Engineer: The target is an HTH DNA binding domain protein from unclassified Caudoviricetes.

Target sequence: MSKQTEIDKLKRRIETLVYENKFLKRENDRLVKKNERMRKKEEQRMKKAEEEEKKELAYFIKQQRTSLDLTRAELARSIGVSSSRLLNYEKGEGRLEGMKEVSEKINDFRKGKNKR

Starting antibody Fv, numbered sequentially along each chain: VH: QVQLQQSDAELVKPGASVKISCKASGYTFTYRYYHWVKQKPEQGLEWIGYIITYDGETKYNEKFKGKATLTADKSSSTAYMQLNSLTSEDSAVYFCKMGANGYWGQGTTLTVSS VL: DIVMTQSQKFMSTSLGNRVSVTCKASQNVDDFLAWFQQKPGQSPKTLIYSASSRNSGVPDRFTGSGSGTDFTLTINNVQSEDLAEYFCQQDYRGRMTFGGGTKLEIK

Analyst: Every structure and binding change here is a computed prediction, unconfirmed by measurement.

Engineer: The first trial puts glutamate in place of the antibody's H:Tyr31, phenylalanine in place of H:Tyr33 and asparagine in place of H:Tyr54. Beneficial, detrimental or neutral?

Analyst: Detrimental, by prediction, so the start remains the working design. These CDR-H1 and CDR-H2 tyrosines lie against target residues including Leu57, Phe60, Gln63 and Glu104. The variant has no reliable pose, so its contacts cannot explain the loss.

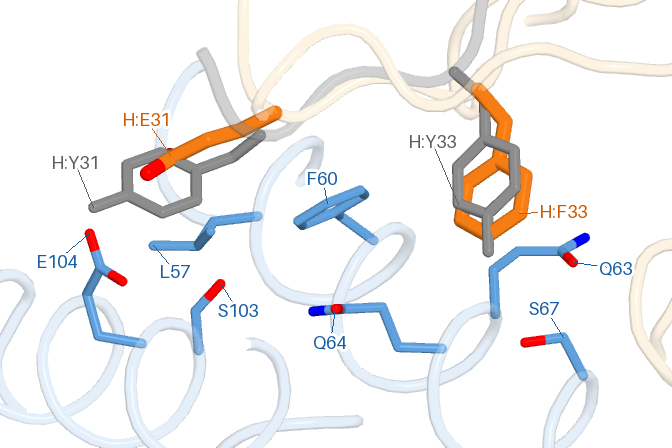
Glutamate replaces H:Tyr31 and phenylalanine replaces H:Tyr33 near Leu57, Phe60 and Glu104, with old side chains gray, new ones orange and target residues blue. Throughout, dashed lines are the polar contacts of just the one model drawn; only those that persist from model to model count as bonds in the text.

Engineer: Does proline in place of H:Asp55, with alanine in place of H:Glu57 and threonine in place of L:Asp31, hurt binding?

Analyst: No, predicted binding is essentially unchanged, and none is kept. Salt bridges to the target's Arg110 and Lys62 disappear, but H:Tyr50 hydrogen-bonds to Arg110 and L:Asp30 pairs with Lys62, perhaps compensating.

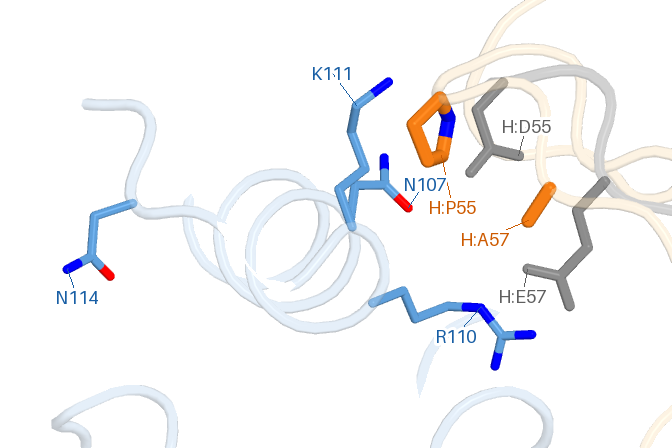
Proline replaces H:Asp55 and alanine replaces H:Glu57 near Asn107, Arg110 and Lys111.

Engineer: With lysine in place of H:Asn101 and tyrosine in place of L:Asp30, would the antibody lose grip?

Analyst: No, its modelled grip tightens, and this becomes the working design. In CDR-H3, the asparagine's hydrogen bonding to Glu56 gives way to a lysine salt bridge with Glu52. Neither residue at L:30 makes lasting contact, so the charge pair is a plausible cause, though it is not isolated.

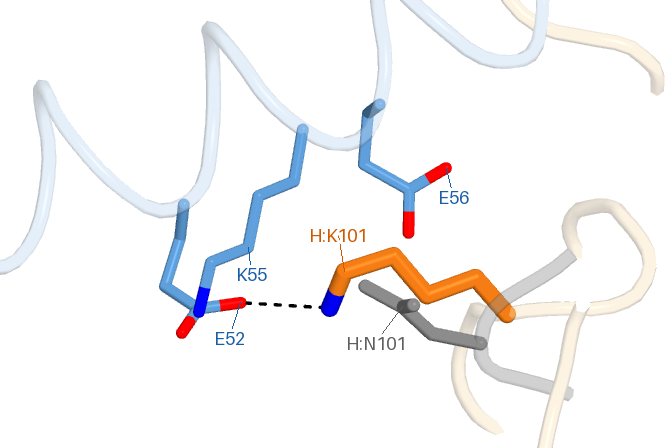
Lysine replaces H:Asn101 near Glu52, Lys55 and Glu56.

Engineer: Does serine in place of H:Arg32 weaken or strengthen the grip?

Analyst: It strengthens the predicted grip and joins the working design. Arginine only rests against Glu56, whereas serine hydrogen-bonds to it. H:Phe29 also settles onto Glu53 and Glu56, although H:Tyr31 leaves Leu57. A short polar side chain seems to fit here.

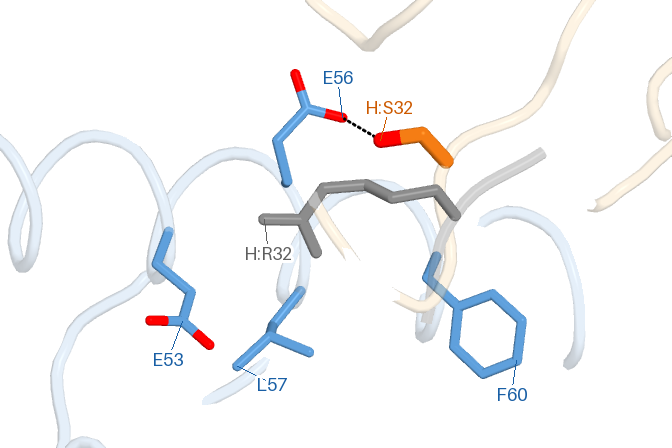
Serine replaces H:Arg32 near Glu53, Glu56 and Phe60.

Engineer: How would you label leucine in place of H:Ala100?

Analyst: Neutral in the prediction, so alanine stays. Both touch Tyr59 and hydrogen-bond to Glu56 through the backbone. Leucine also reaches Lys55, to no evident advantage.

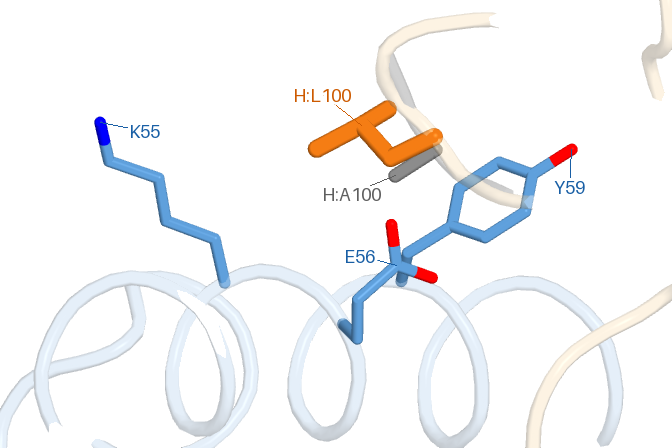
Leucine replaces H:Ala100 near Lys55, Glu56 and Tyr59.

Engineer: Take glycine in place of H:Glu57, leucine in place of L:Asp31 and leucine in place of L:Gly94. Does that hurt?

Analyst: Yes, it hurts predicted binding and is dropped. H:57 loses Gln64 and Arg110, and L:31 loses its Lys62 salt bridge, this time without substitutes. In CDR-L3, leucine touches Gln63 but lacks glycine's backbone hydrogen bond to it. Any of these could matter.

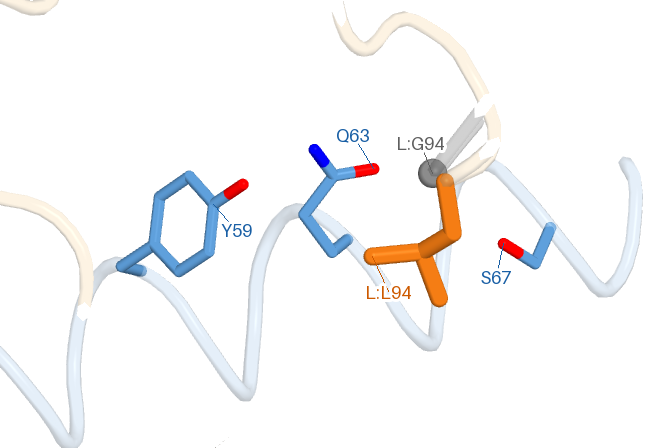
Leucine replaces L:Gly94 near Tyr59, Gln63 and Ser67.

Engineer: Would phenylalanine in place of L:Tyr92 loosen the grip?

Analyst: No, the computed grip stays about the same, and tyrosine remains. Either ring sits against Thr66, suggesting that the hydroxyl adds little.

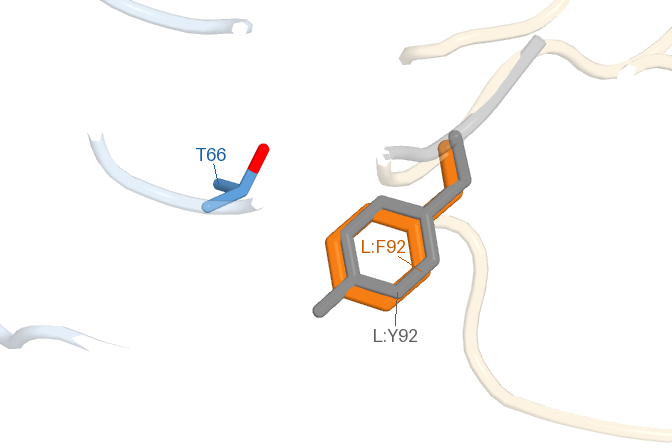
Phenylalanine replaces L:Tyr92 beside Thr66.

Engineer: Is the grip weaker or stronger with arginine in place of H:Tyr54 and leucine in place of L:Gly94?

Analyst: Much weaker, as modelled, so both are discarded. Where tyrosine grazes Asn107, arginine forms a salt bridge with Glu104, but neighbouring H:Asp55 loses its bridge to Arg110. Leucine again gives up the backbone bond to Gln63. Glycine may suit a tight turn there, though the leucine is never tried alone.

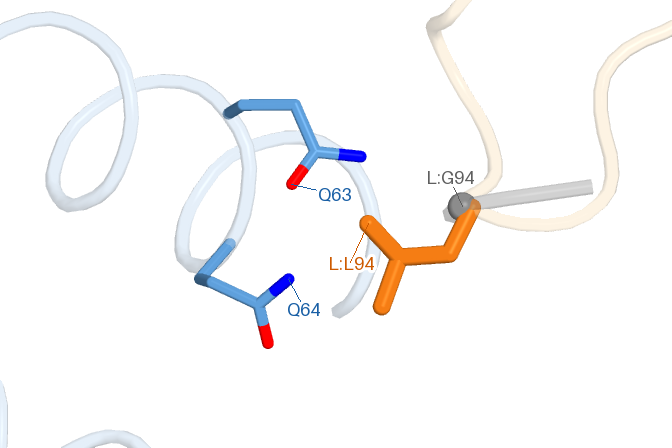
Leucine replaces L:Gly94 near Gln63 and Gln64, with the old binder overlaid on the new pose.

Engineer: Which label fits tryptophan in place of H:Asp55 with tyrosine in place of H:Gly99?

Analyst: Neutral, by prediction, and neither is adopted. Tryptophan trades the Arg110 salt bridge for contact with Phe60 and Asn107 and a hydrogen bond to Glu104. Tyrosine leans on Glu56, which glycine only brushes. H:Tyr33 loses Tyr59 and Gln64, so gains and losses may cancel.

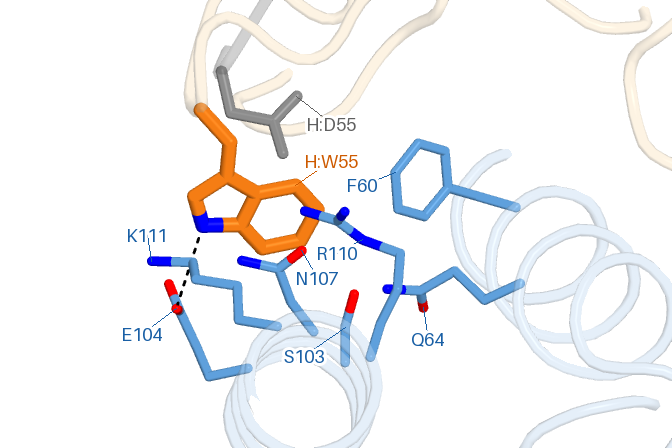
Tryptophan replaces H:Asp55 near Phe60, Glu104, Asn107 and Arg110.

Engineer: Does asparagine in place of H:Tyr33, with phenylalanine in place of L:Asp91, hurt binding?

Analyst: Yes, predicted binding falls sharply, and the pair is rejected. The tyrosine spans Tyr59, Phe60 and Gln63 and hydrogen-bonds to Gln64, while the smaller asparagine hardly reaches the target. Phenylalanine touches Tyr59 and Gln63 but loses aspartate's hydrogen bonds to them. This central patch probably needs both ring packing and polar partners.

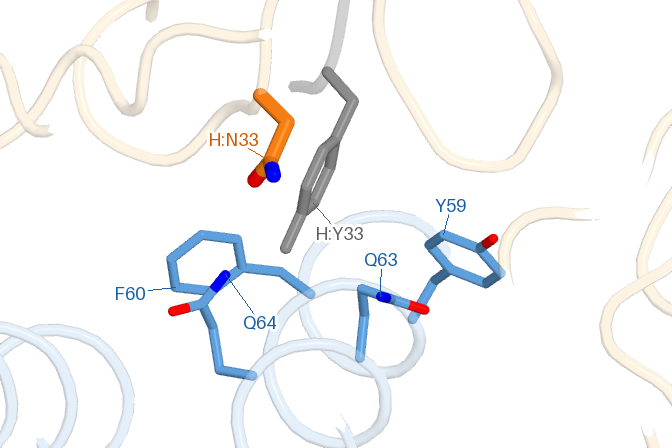
Asparagine replaces H:Tyr33 near Tyr59, Phe60, Gln63 and Gln64.

Engineer: Would lysine in place of H:Ser32 cost any grip?

Analyst: Yes, the modelled grip loosens, so serine stays. Like the original arginine, lysine lies against Glu56 without a hydrogen bond or salt bridge, and H:Phe29 leaves Glu53 and Glu56. Length apparently counts against it, despite the complementary charge.

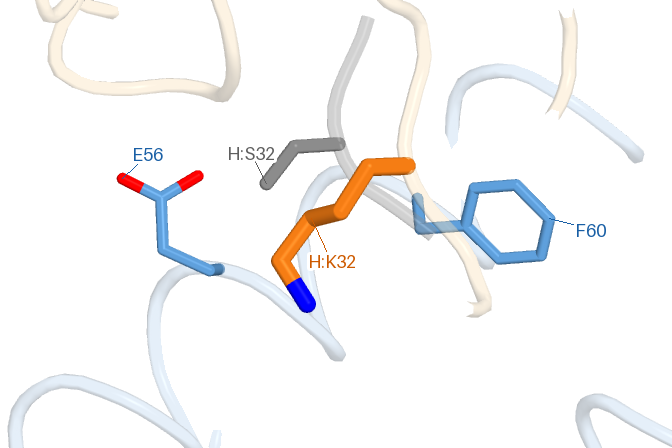
Lysine replaces H:Ser32 near Glu56 and Phe60.

Engineer: Consider alanine in place of H:Ser32, asparagine in place of H:Ile52 and asparagine in place of H:Lys101. Weaker or stronger?

Analyst: Far weaker in the prediction, and none is kept. The Glu56 hydrogen bond from H:32 and the Glu52 salt bridge from H:101 both vanish, though H:Asn52 meets Phe60 more fully than isoleucine does. Losing those acidic partners is a likely explanation, but the mutations cannot be separated.

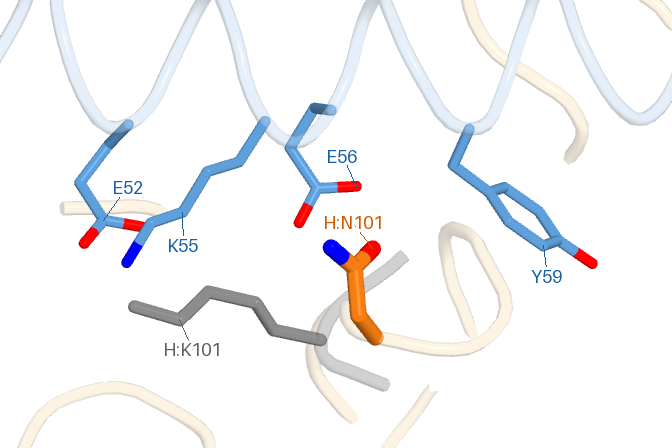
Asparagine replaces H:Lys101 near Glu52, Lys55 and Glu56.

Engineer: What is the label for serine in place of H:Phe29, phenylalanine in place of H:Tyr54 and glutamine in place of H:Glu57?

Analyst: Beneficial, as computed, and all three enter the working design. Serine hydrogen-bonds to Glu53, which phenylalanine only touches, and nearby H:Tyr27 bonds to it too. H:Phe54 sits more fully on Asn107. Glutamine keeps the Gln64 hydrogen bond and touches Arg110 without a salt bridge. The new bonding around Glu53 may contribute, but no mutation earns the credit alone.

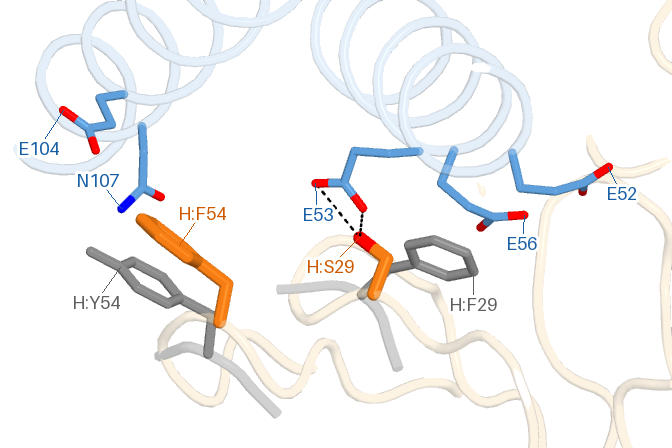
Serine replaces H:Phe29 and phenylalanine replaces H:Tyr54, shown with Glu53, Glu56 and Asn107.

Engineer: Does binding suffer with phenylalanine in place of H:Tyr27, glycine in place of H:Ser29 and leucine in place of L:Arg93?

Analyst: Yes, predicted binding worsens, so these are dropped. Without their hydroxyls, both heavy-chain positions lose Glu53 and all stable contact. Leucine keeps Thr66 but loses arginine's Asp69 salt bridge and backbone bond to Ser67. Either end of the interface could be responsible.

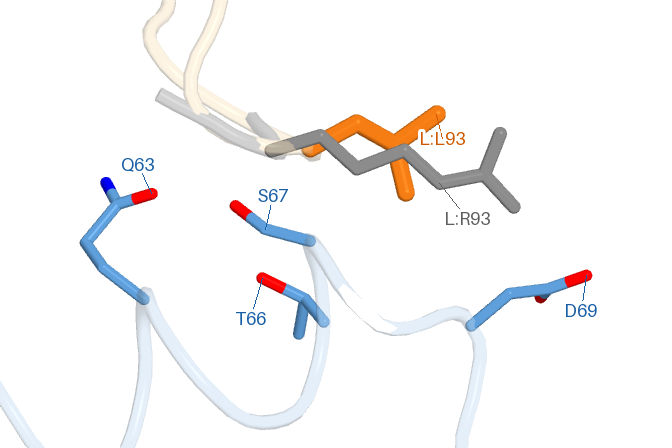
Leucine replaces L:Arg93 near Thr66, Ser67 and Asp69.

Engineer: Would valine in place of H:Ala100 loosen the grip?

Analyst: No, the expected grip is about the same, and alanine remains. Valine keeps Tyr59 and the backbone bond to Glu56, adding packing against Lys55 and Glu56, while H:Tyr27 loses a hydrogen bond to Glu53. As with leucine, extra bulk seems tolerated but unrewarded.

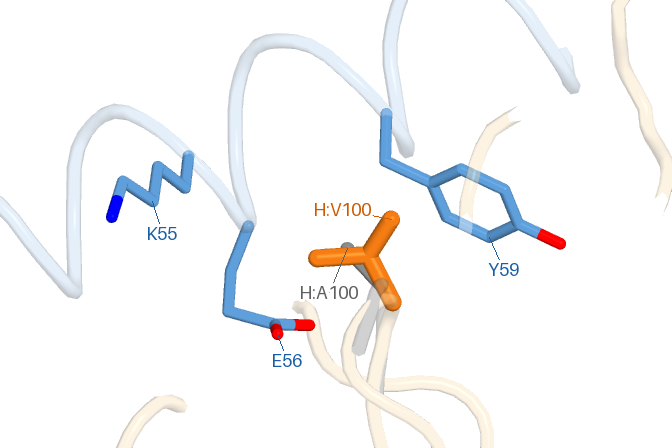
Valine replaces H:Ala100 near Lys55, Glu56 and Tyr59.

Engineer: Which design comes out best overall?

Analyst: The working design, carrying H:Ser29, H:Ser32, H:Phe54, H:Gln57, H:Lys101 and L:Tyr30. It is predicted to bind far better than the start, with a confidently modelled interface.

Final sequence: VH: QVQLQQSDAELVKPGASVKISCKASGYTSTYSYYHWVKQKPEQGLEWIGYIITFDGQTKYNEKFKGKATLTADKSSSTAYMQLNSLTSEDSAVYFCKMGAKGYWGQGTTLTVSS VL: DIVMTQSQKFMSTSLGNRVSVTCKASQNVYDFLAWFQQKPGQSPKTLIYSASSRNSGVPDRFTGSGSGTDFTLTINNVQSEDLAEYFCQQDYRGRMTFGGGTKLEIK

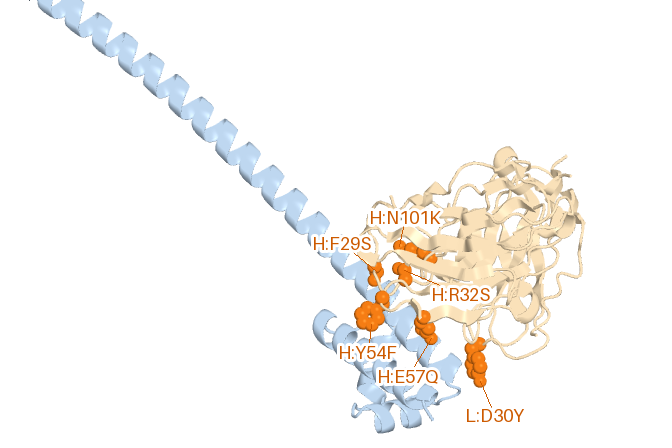
The final complex shows the target in pale blue, the binder in pale orange and side chains differing from the start as orange spheres.

Engineer: What does this target want from a binder?

Analyst: Along its acidic helical stretch, the predictions favor hydroxyls at H:27 and H:29 for Glu53, serine at H:32 for Glu56, and lysine at H:101 for Glu52. The serine at H:32 has the cleanest support, from single mutations.

Around Tyr59, Phe60 and Gln63, they favor tyrosines at H:31 and H:33, aspartate at L:91 and glycine at L:94, with L:Arg93 reaching Asp69 and an aromatic H:54 against Asn107. These preferences come from combined mutations and are less certain.

H:55, H:57, H:100 and L:92 appear more forgiving. The predictions argue against long basic side chains at H:32, leucine at L:94, and stripping polar contacts without replacements. Added hydrophobic bulk alone brings no predicted gain at H:100.